The target is [Ribosomal protein bS18]-alanine N-acetyltransferase from Lachnospiraceae.

Target sequence: MQQIKTMEPAQVGEVCRIGRQNFTHPWSEQDYMEHLKDDERIYLVAECEGDVAGSCVFFCSFETADLCNVTVDERCRRRGLAEALLREAFERCLDKGVEQVLLEVRESNVAAISLYEKLGFAVISRRRGYYRDPQEDALIMQKHL

Starting minibinder sequence: MVSKTFNLLILESEDDEGEPEKVTFTVNGKVRVTAKPAPRPQGDPKNYRRYRVKLEAEDEEEITDDVVELAFETFEEILERLSQ

The predicted pose of the binder on its target:
């Protein structure tokens, strides 16, 4: 059974392990722990049968939220967990009065872009040379809530 | 009042100091700008700082592309002076 819940301190270790699968430079446990209780942030995990299977982080400021990351354990992909995480995060954003969500994504990340488009994001801008290692442009995408 | 919000990326240097919590200023006497730190992206080296930047004005016509660019340039200058 899949569940989307607020991230708990005890889960941060597993969240970081999954992050290492997905990112060259993942956030550390300290990065997560310093801000876990901040009202401006939404930290969610996806659980499958009690185990952490994915997570996402949103940052809310003014009427806008940033989708900072969404990750799914490679063993748990193709189950709609990323979509489920994001849809719950959007509801949490609505509860906080957020009116739009922004994100940055590598222009080569076709899978992520396709997911974001499915969820109602559209490209609104491009930032040249935004990413390094390798250098790559970012697409800026926006969803109205 | 109308507003527009942007994310601005600032290239981080070896000598960068801590981030300000909030910076507020005015451009062209009419456009109020508020900038706050946003979380750093995962997946790439920490070579950028990210800021949420909000521009507010009485009329939409005051927030042109040139004004947005001026706001970004002004904020970058403020950050440079803070990193003495």
């Amino acid at each position: 059974m899949q569940q989307i819940k607020t991230m708990e301190p005890a889960q941060v270790g597993e969240v970081c392990r999954i992050g290492r699968q997905n990112f060259t430079h993942p956030w550390s446990e300290q990065d997560y722990m310093e801000h876990l209780k901040d009202d401006e942030r939404i930290y969610l995990v996806a659980e499958c049968e009690g185990d952490v299977a994915g997570s996402c982080v949103f940052f809310c400021s003014f009427e806008t939220a940033d989708l900072c990351n969404v990750t799914v354990d490679e063993r748990c992909r193709r189950r709609g967990l990323a979509e489920a995480l994001l849809r719950e995060a959007f509801e949490r954003c609505l509860d906080k009065g957020v009116e739009q969500v922004l994100l940055e994504v590598r222009e080569s990340n076709v899978a992520a872009i396709s997911l974001y488009e499915k969820l109602g994001f559209a490209v609104i801008s491009r930032r040249r040379g935004y990413y390094r290692d390798p250098q790559e442009d970012a697409l800026i995408m926006q969803k109205h809530l | 009042m109308v507003s527009k919000t942007f994310n601005l990326l600032i290239l981080e240097s070896e000598d960068d100091e801590g981030e300000p919590e909030k910076v507020t200023f005015t451009v062209n006497g009419k456009v109020r700008v508020t900038a706050k730190p946003a979380p750093r992206p995962q997946g790439d080296p920490k070579n950028y700082r990210r800021y949420r930047v909000k521009l507010e004005a009485e009329d939409e016509e005051e927030i042109t592309d040139d004004v947005v660019e001026l706001a970004f340039e002004t904020f970058e200058e403020i950050l440079e002076r803070l990193s003495q």

All structures and outcomes described here are computed predictions, not experimental measurements.

The first trial changes the binder's loop with R40N and its fourth strand with R50M. The starting design cannot be placed reliably on the target, so neither arginine has assignable contacts. With both changes installed, the design is predicted to be an inferior binder. Its placement is also uncertain, leaving the loss unexplained, and the starting design remains the incumbent.

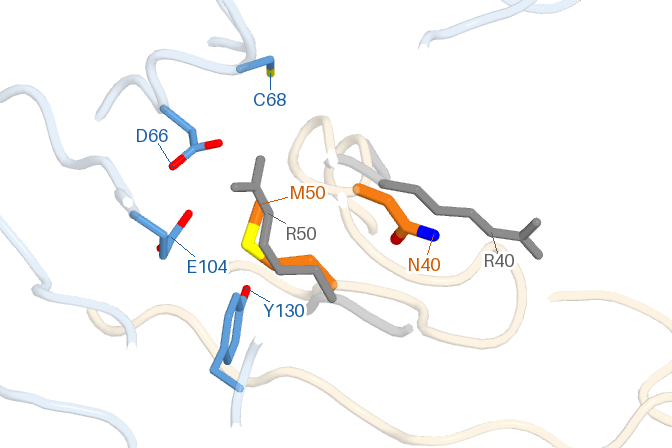
R40N and R50M are shown with old side chains in gray, new ones in orange, and target Asp66, Cys68, Glu104 and Tyr130 in blue. These views use one predicted model apiece and draw its polar contacts as dashes; the description keeps to bonds found in a majority of the models.

The second trial pairs N7S in the first strand with R40K, again without known contacts. If these changes go ahead, the incumbent is expected to be roughly matched as a binder. No dependable pose emerges, and neither change is kept.

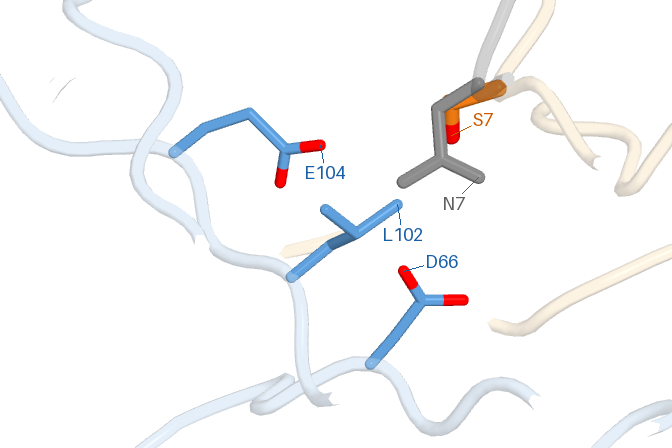
N7S is shown with target Asp66, Leu102 and Glu104.

The third trial makes A38I and Q42E in the loop, whose partners are still undefined. Following these changes, the binder is predicted to bind more strongly and becomes the incumbent. It now has a credible pose, with Ile38 against target Phe59. Binder Glu42 nestles among target Phe23, Pro26, Trp27 and Asn69, hydrogen bonds to Asn69 and the Trp27 backbone, and pairs its own backbone with that of target Cys68. Both hydrophobic packing and polar anchoring plausibly help, but their contributions cannot be separated.

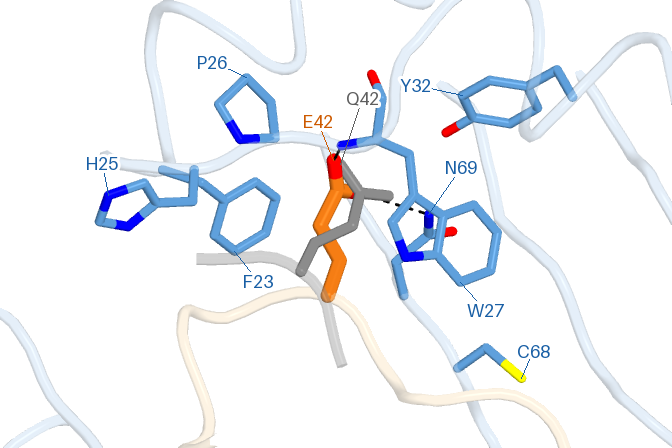
Q42E is shown with target Phe23, Pro26, Trp27, Cys68 and Asn69.

The fourth trial combines K36E and R40Y. Binder Lys36, in the third strand, forms a salt bridge with target Glu40 and touches Phe62, while binder Arg40 hydrogen bonds through its backbone to target Trp27. Incorporating the pair is predicted to reduce affinity, and it is dropped. Tyr40 preserves the backbone bond, and Glu36 stays against target Phe62 and hydrogen bonds to Ser61. The lost salt bridge is a likely cost, although the charge reversal is not tested alone.

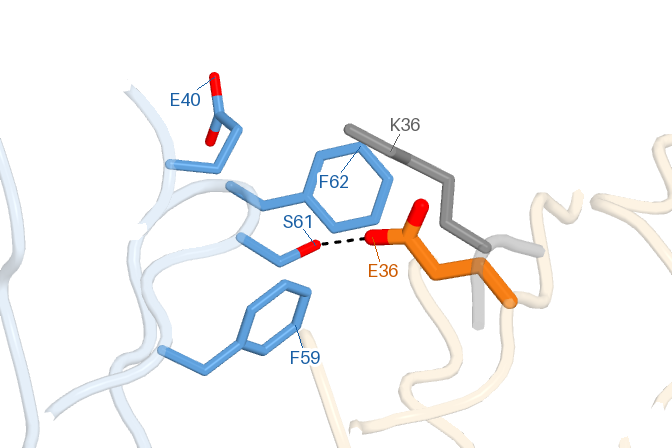
K36E is shown with target Glu40, Phe59, Ser61 and Phe62.

In the fifth trial, T34I replaces a third-strand threonine resting on target Phe62. Modelled binding surpasses that of the incumbent, and the change is kept. Ile34 meets the same ring, which suggests that a fully nonpolar side chain suits this aromatic surface better than one bearing a hydroxyl.

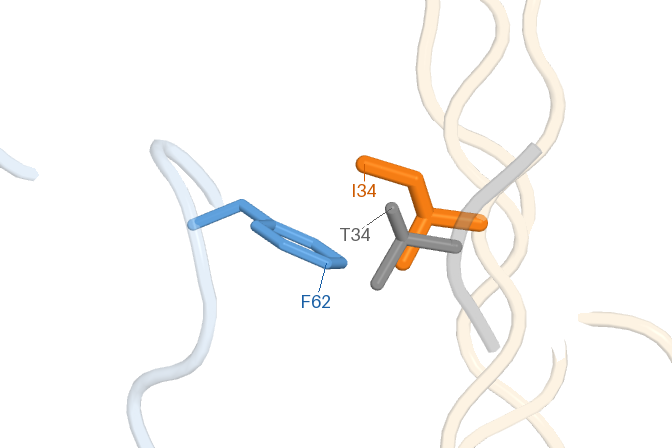
T34I is shown with target Phe62.

The sixth trial, P45D, replaces a loop proline lying against target Tyr130. With aspartate installed, the design is predicted to be a poorer binder and is set aside. Asp45 touches target His25 and makes a salt bridge and backbone hydrogen bond with Arg132, but it also lies near the target's negatively charged Asp133. Binder Asp44 meanwhile loses its hydrogen bonds to the backbones of target Thr24 and His25. In this arrangement, repulsion and loop displacement may outweigh the new contacts.

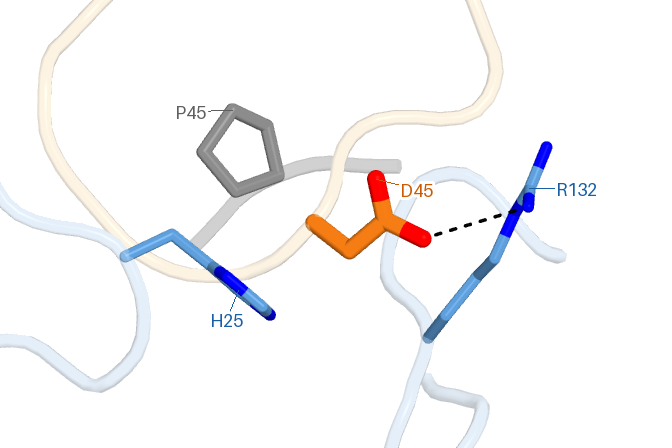
P45D is shown with target His25 and Arg132, the old binder overlaid on the new pose.

The seventh trial introduces N7T and K46S. Binder Asn7 hydrogen bonds to target Asp66, and Lys46, in the binder's loop, bonds to the backbones of target Gly129 and Tyr130. If both changes go ahead, the incumbent is expected to be outperformed, so both are adopted. Thr7 only grazes target Leu102, whereas Ser46 lies against target Tyr130 and bonds through its backbone to Arg132. Binder Ile38, Pro39 and Gly43 gain contacts with target Asp66, Cys68 and His25, respectively. A better-seated loop may explain the gain, though neither change can be credited alone. Binder Asp44 loses the same bonds as in the previous trial, so these appear dispensable.

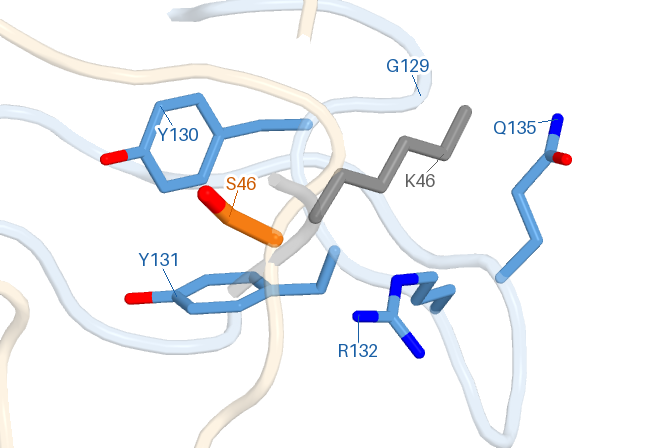
K46S is shown with target Gly129, Tyr130, Tyr131 and Arg132.

The eighth trial makes T5M and L9Y in the first strand, where Thr5 hydrogen bonds to target Glu63 and Leu9 leans on target Arg127. Following these changes, the binder is predicted to bind about as strongly as before, and the incumbent stays. Met5 trades the hydrogen bond for packing against target Phe62, and Tyr9 adds target Tyr130, but binder Ile38 leaves target Phe59. The gains and losses may cancel.

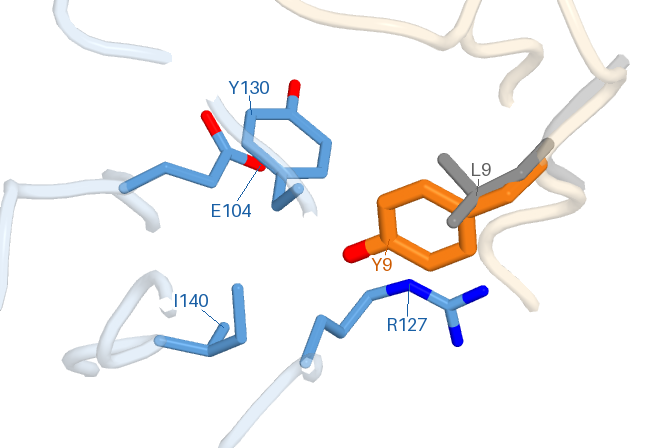
L9Y is shown with target Glu104, Arg127, Tyr130 and Ile140.

The ninth trial combines P39M and E42D. Binder Pro39 touches target Arg41, Phe59 and Cys68, while Glu42 occupies its site by target Trp27 and Asn69. Incorporating the pair is predicted to reduce affinity sharply, and it is rejected. The contacts explain little, since Asp42 keeps the glutamate's partners and Met39 adds target Trp27 and Val57. A shorter acid or the loss of proline's rigidity may distort the loop, as binder Asp44 gives up a salt bridge with target Arg106.

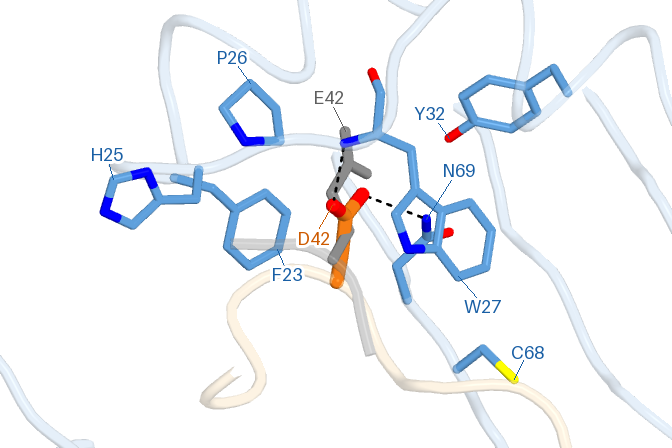
E42D is shown with target Phe23, Pro26, Trp27, Cys68 and Asn69.

The tenth trial makes D44Y and K54Y. Binder Asp44 pairs with target Arg106 and touches Tyr131, and Lys54, in the binder's fourth strand, rests on target Phe62. Computed binding trails far behind that of the incumbent, which is retained. The variant no longer has a reliable pose. Replacing a small acid with a bulky ring could disrupt the loop, but the change at position 54 may also be responsible.

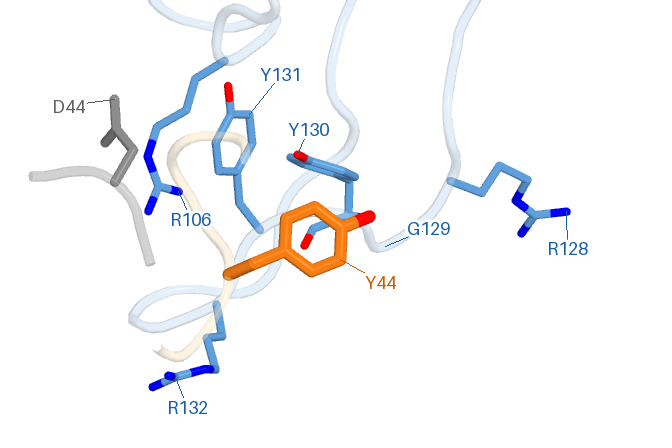
D44Y is shown with target Arg106, Tyr130, Tyr131 and Arg132, the variant overlaid on the earlier design's pose.

In the eleventh trial, S46N replaces the serine that contacts target Tyr130 and Arg132. With asparagine installed, the design is predicted to be a roughly equivalent binder and is not adopted. Asn46 hydrogen bonds to both residues, but binder Asp44 loses its salt bridge and approaches the like charge of target Glu104, perhaps offsetting any benefit.

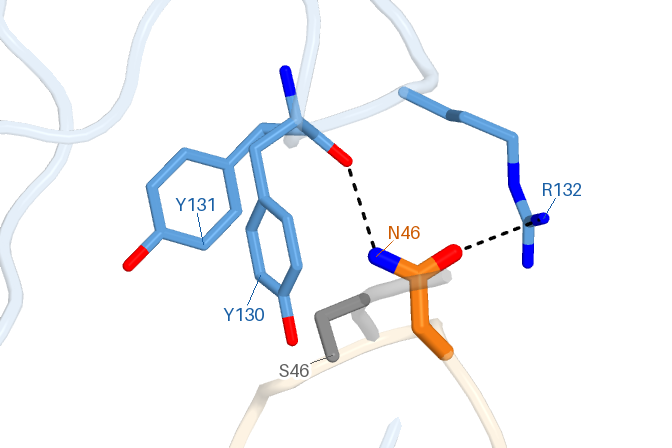
S46N is shown with target Tyr130, Tyr131 and Arg132.

The twelfth trial pairs E42T, at the site by target Trp27, with R50M, at an arginine that forms a salt bridge with target Glu104. If these changes go ahead, the incumbent is expected to remain the better binder, so it stays. Thr42 still bonds to target Asn69 but loses Pro26 and the bonds to the Trp27 and Cys68 backbones. Met50 touches target Glu104 and Tyr130 without offering a complementary charge. Either loss of polar anchoring could account for the result.

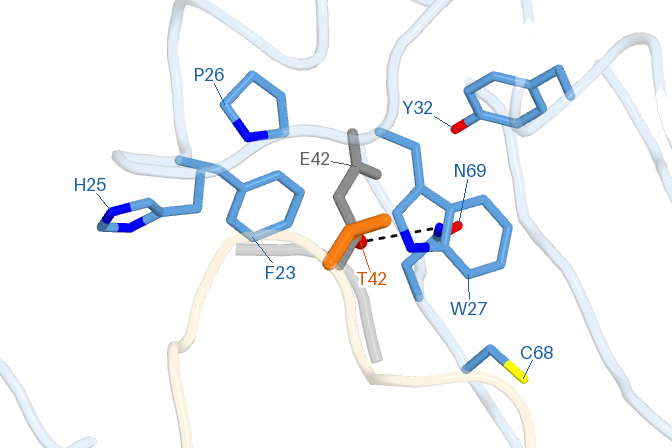
E42T is shown with target Phe23, Pro26, Trp27, Cys68 and Asn69.

The thirteenth trial, R40G, replaces the arginine whose backbone bonds to target Trp27. Following this change, the binder is predicted to bind more weakly, and arginine is retained. Gly40 scarcely reaches Trp27, binder Ile38 leaves target Phe59, and binder Glu42 loses its backbone bond with target Cys68. Glycine's flexibility probably loosens the loop, so a residue that binds through its backbone can still need a side chain.

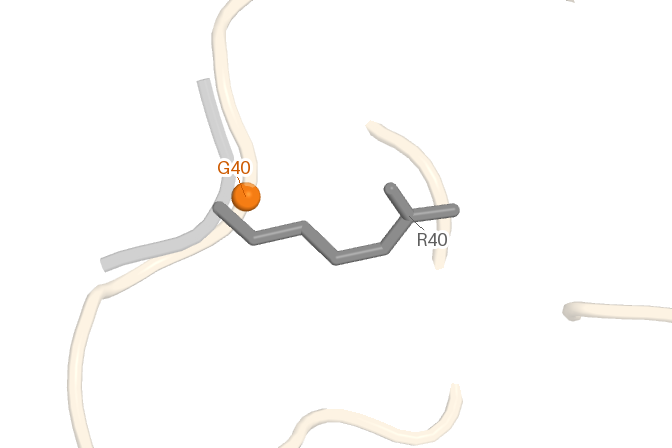
R40G is shown with no target residue near enough to be drawn.

The fourteenth trial combines I34Q, at the contact with target Phe62, and E42P, at the glutamate bonded to target Trp27, Cys68 and Asn69. Incorporating them is expected to lower affinity, and neither is kept. Gln34 still meets Phe62, though with a more polar side chain. Pro42 retains some packing but none of the hydrogen bonds, consistent with its lack of a carboxylate and a backbone NH. Both changes may contribute.

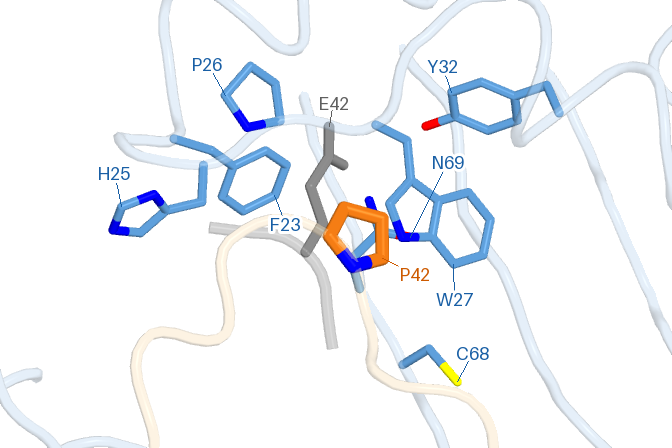
E42P is shown with target Phe23, Pro26, Trp27, Cys68 and Asn69.

The fifteenth trial makes P41A and P45D. Binder Pro41 only brushes target Trp27, Cys68 and Glu104, while Pro45 now lies against target His25, Arg132 and Asp133, with a backbone bond to Arg132. Predicted binding surpasses that of the incumbent, and both changes are carried forward. Ala41 settles against target Cys68. Asp45 takes over the salt bridge to target Arg106 and hydrogen bonds to the backbones of target Arg132 and Asp133, while binder Asp44 turns to target Tyr130. The contrast with the sixth trial suggests that Asp45 depends on its surroundings: Ala41 or the intervening changes may let it reach Arg106, although P41A could also supply the gain itself.

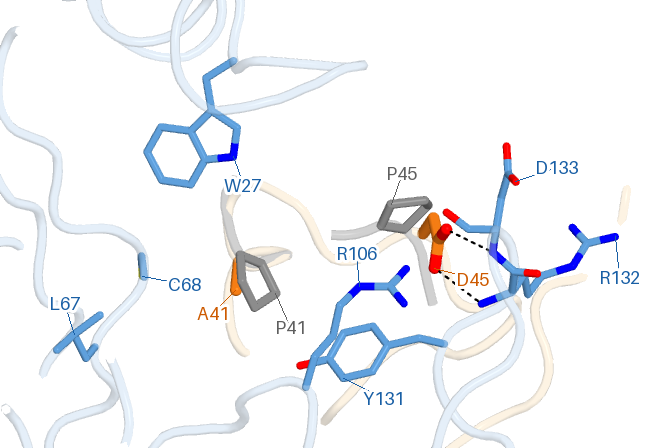
P41A and P45D are shown with target Trp27, Cys68, Arg106, Arg132 and Asp133.

In the sixteenth trial, Y48R replaces a fourth-strand tyrosine lying against target Tyr130. With arginine installed, the design is predicted to be a comparable binder, and the incumbent stands. Arg48 touches the same ring, suggesting that this contact does not require an aromatic partner.

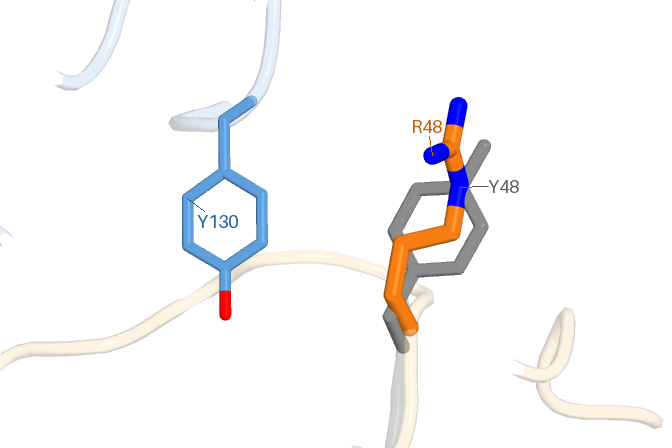
Y48R is shown with target Tyr130.

The best design overall comes from the fifteenth trial. It carries N7T, T34I, A38I, P41A, Q42E, P45D and K46S, and is predicted to bind far better than the starting design, with a confidently modelled interface.

Final sequence: MVSKTFTLLILESEDDEGEPEKVTFTVNGKVRVIAKPIPRAEGDDSNYRRYRVKLEAEDEEEITDDVVELAFETFEEILERLSQ

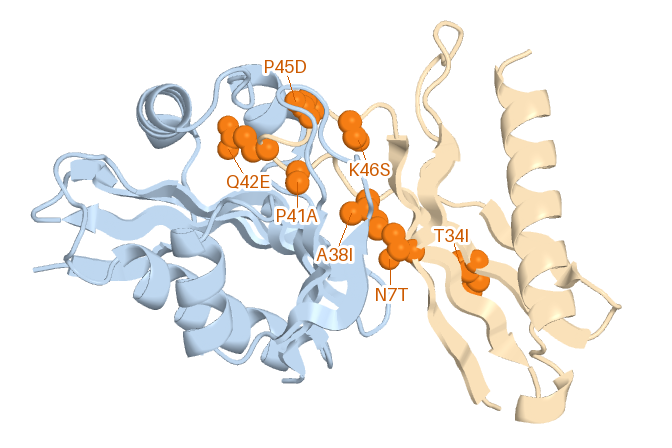
The whole final complex is shown with the target in pale blue, the binder in pale orange, and side chains that differ from the start as orange spheres.

Against this target, the predictions favor an interface carried by the binder's loop from position 38 to 47. Its first part offers nonpolar Ile38, Pro39 and Ala41 to the surface around target Phe59 and Cys68, followed by Glu42, which hydrogen bonds at target Trp27, Cys68 and Asn69. Its second part offers small polar or acidic side chains, with Asp44 and Ser46 at target Tyr130 and Asp45 at target Arg106. On the strands, the predictions favor hydrophobic Ile34 against target Phe62 and appear to favor positive charges at positions 36 and 50, opposite target Glu40 and Glu104; binder Arg52 similarly pairs with target Asp66. They disfavor glycine at position 40 and an acid at 45 that sits near the charge of target Asp133 without reaching Arg106. On the weaker evidence of paired changes, they also disfavor shorter side chains at 42, charge reversal at 36, and bulky replacements at 39, 44 or 54.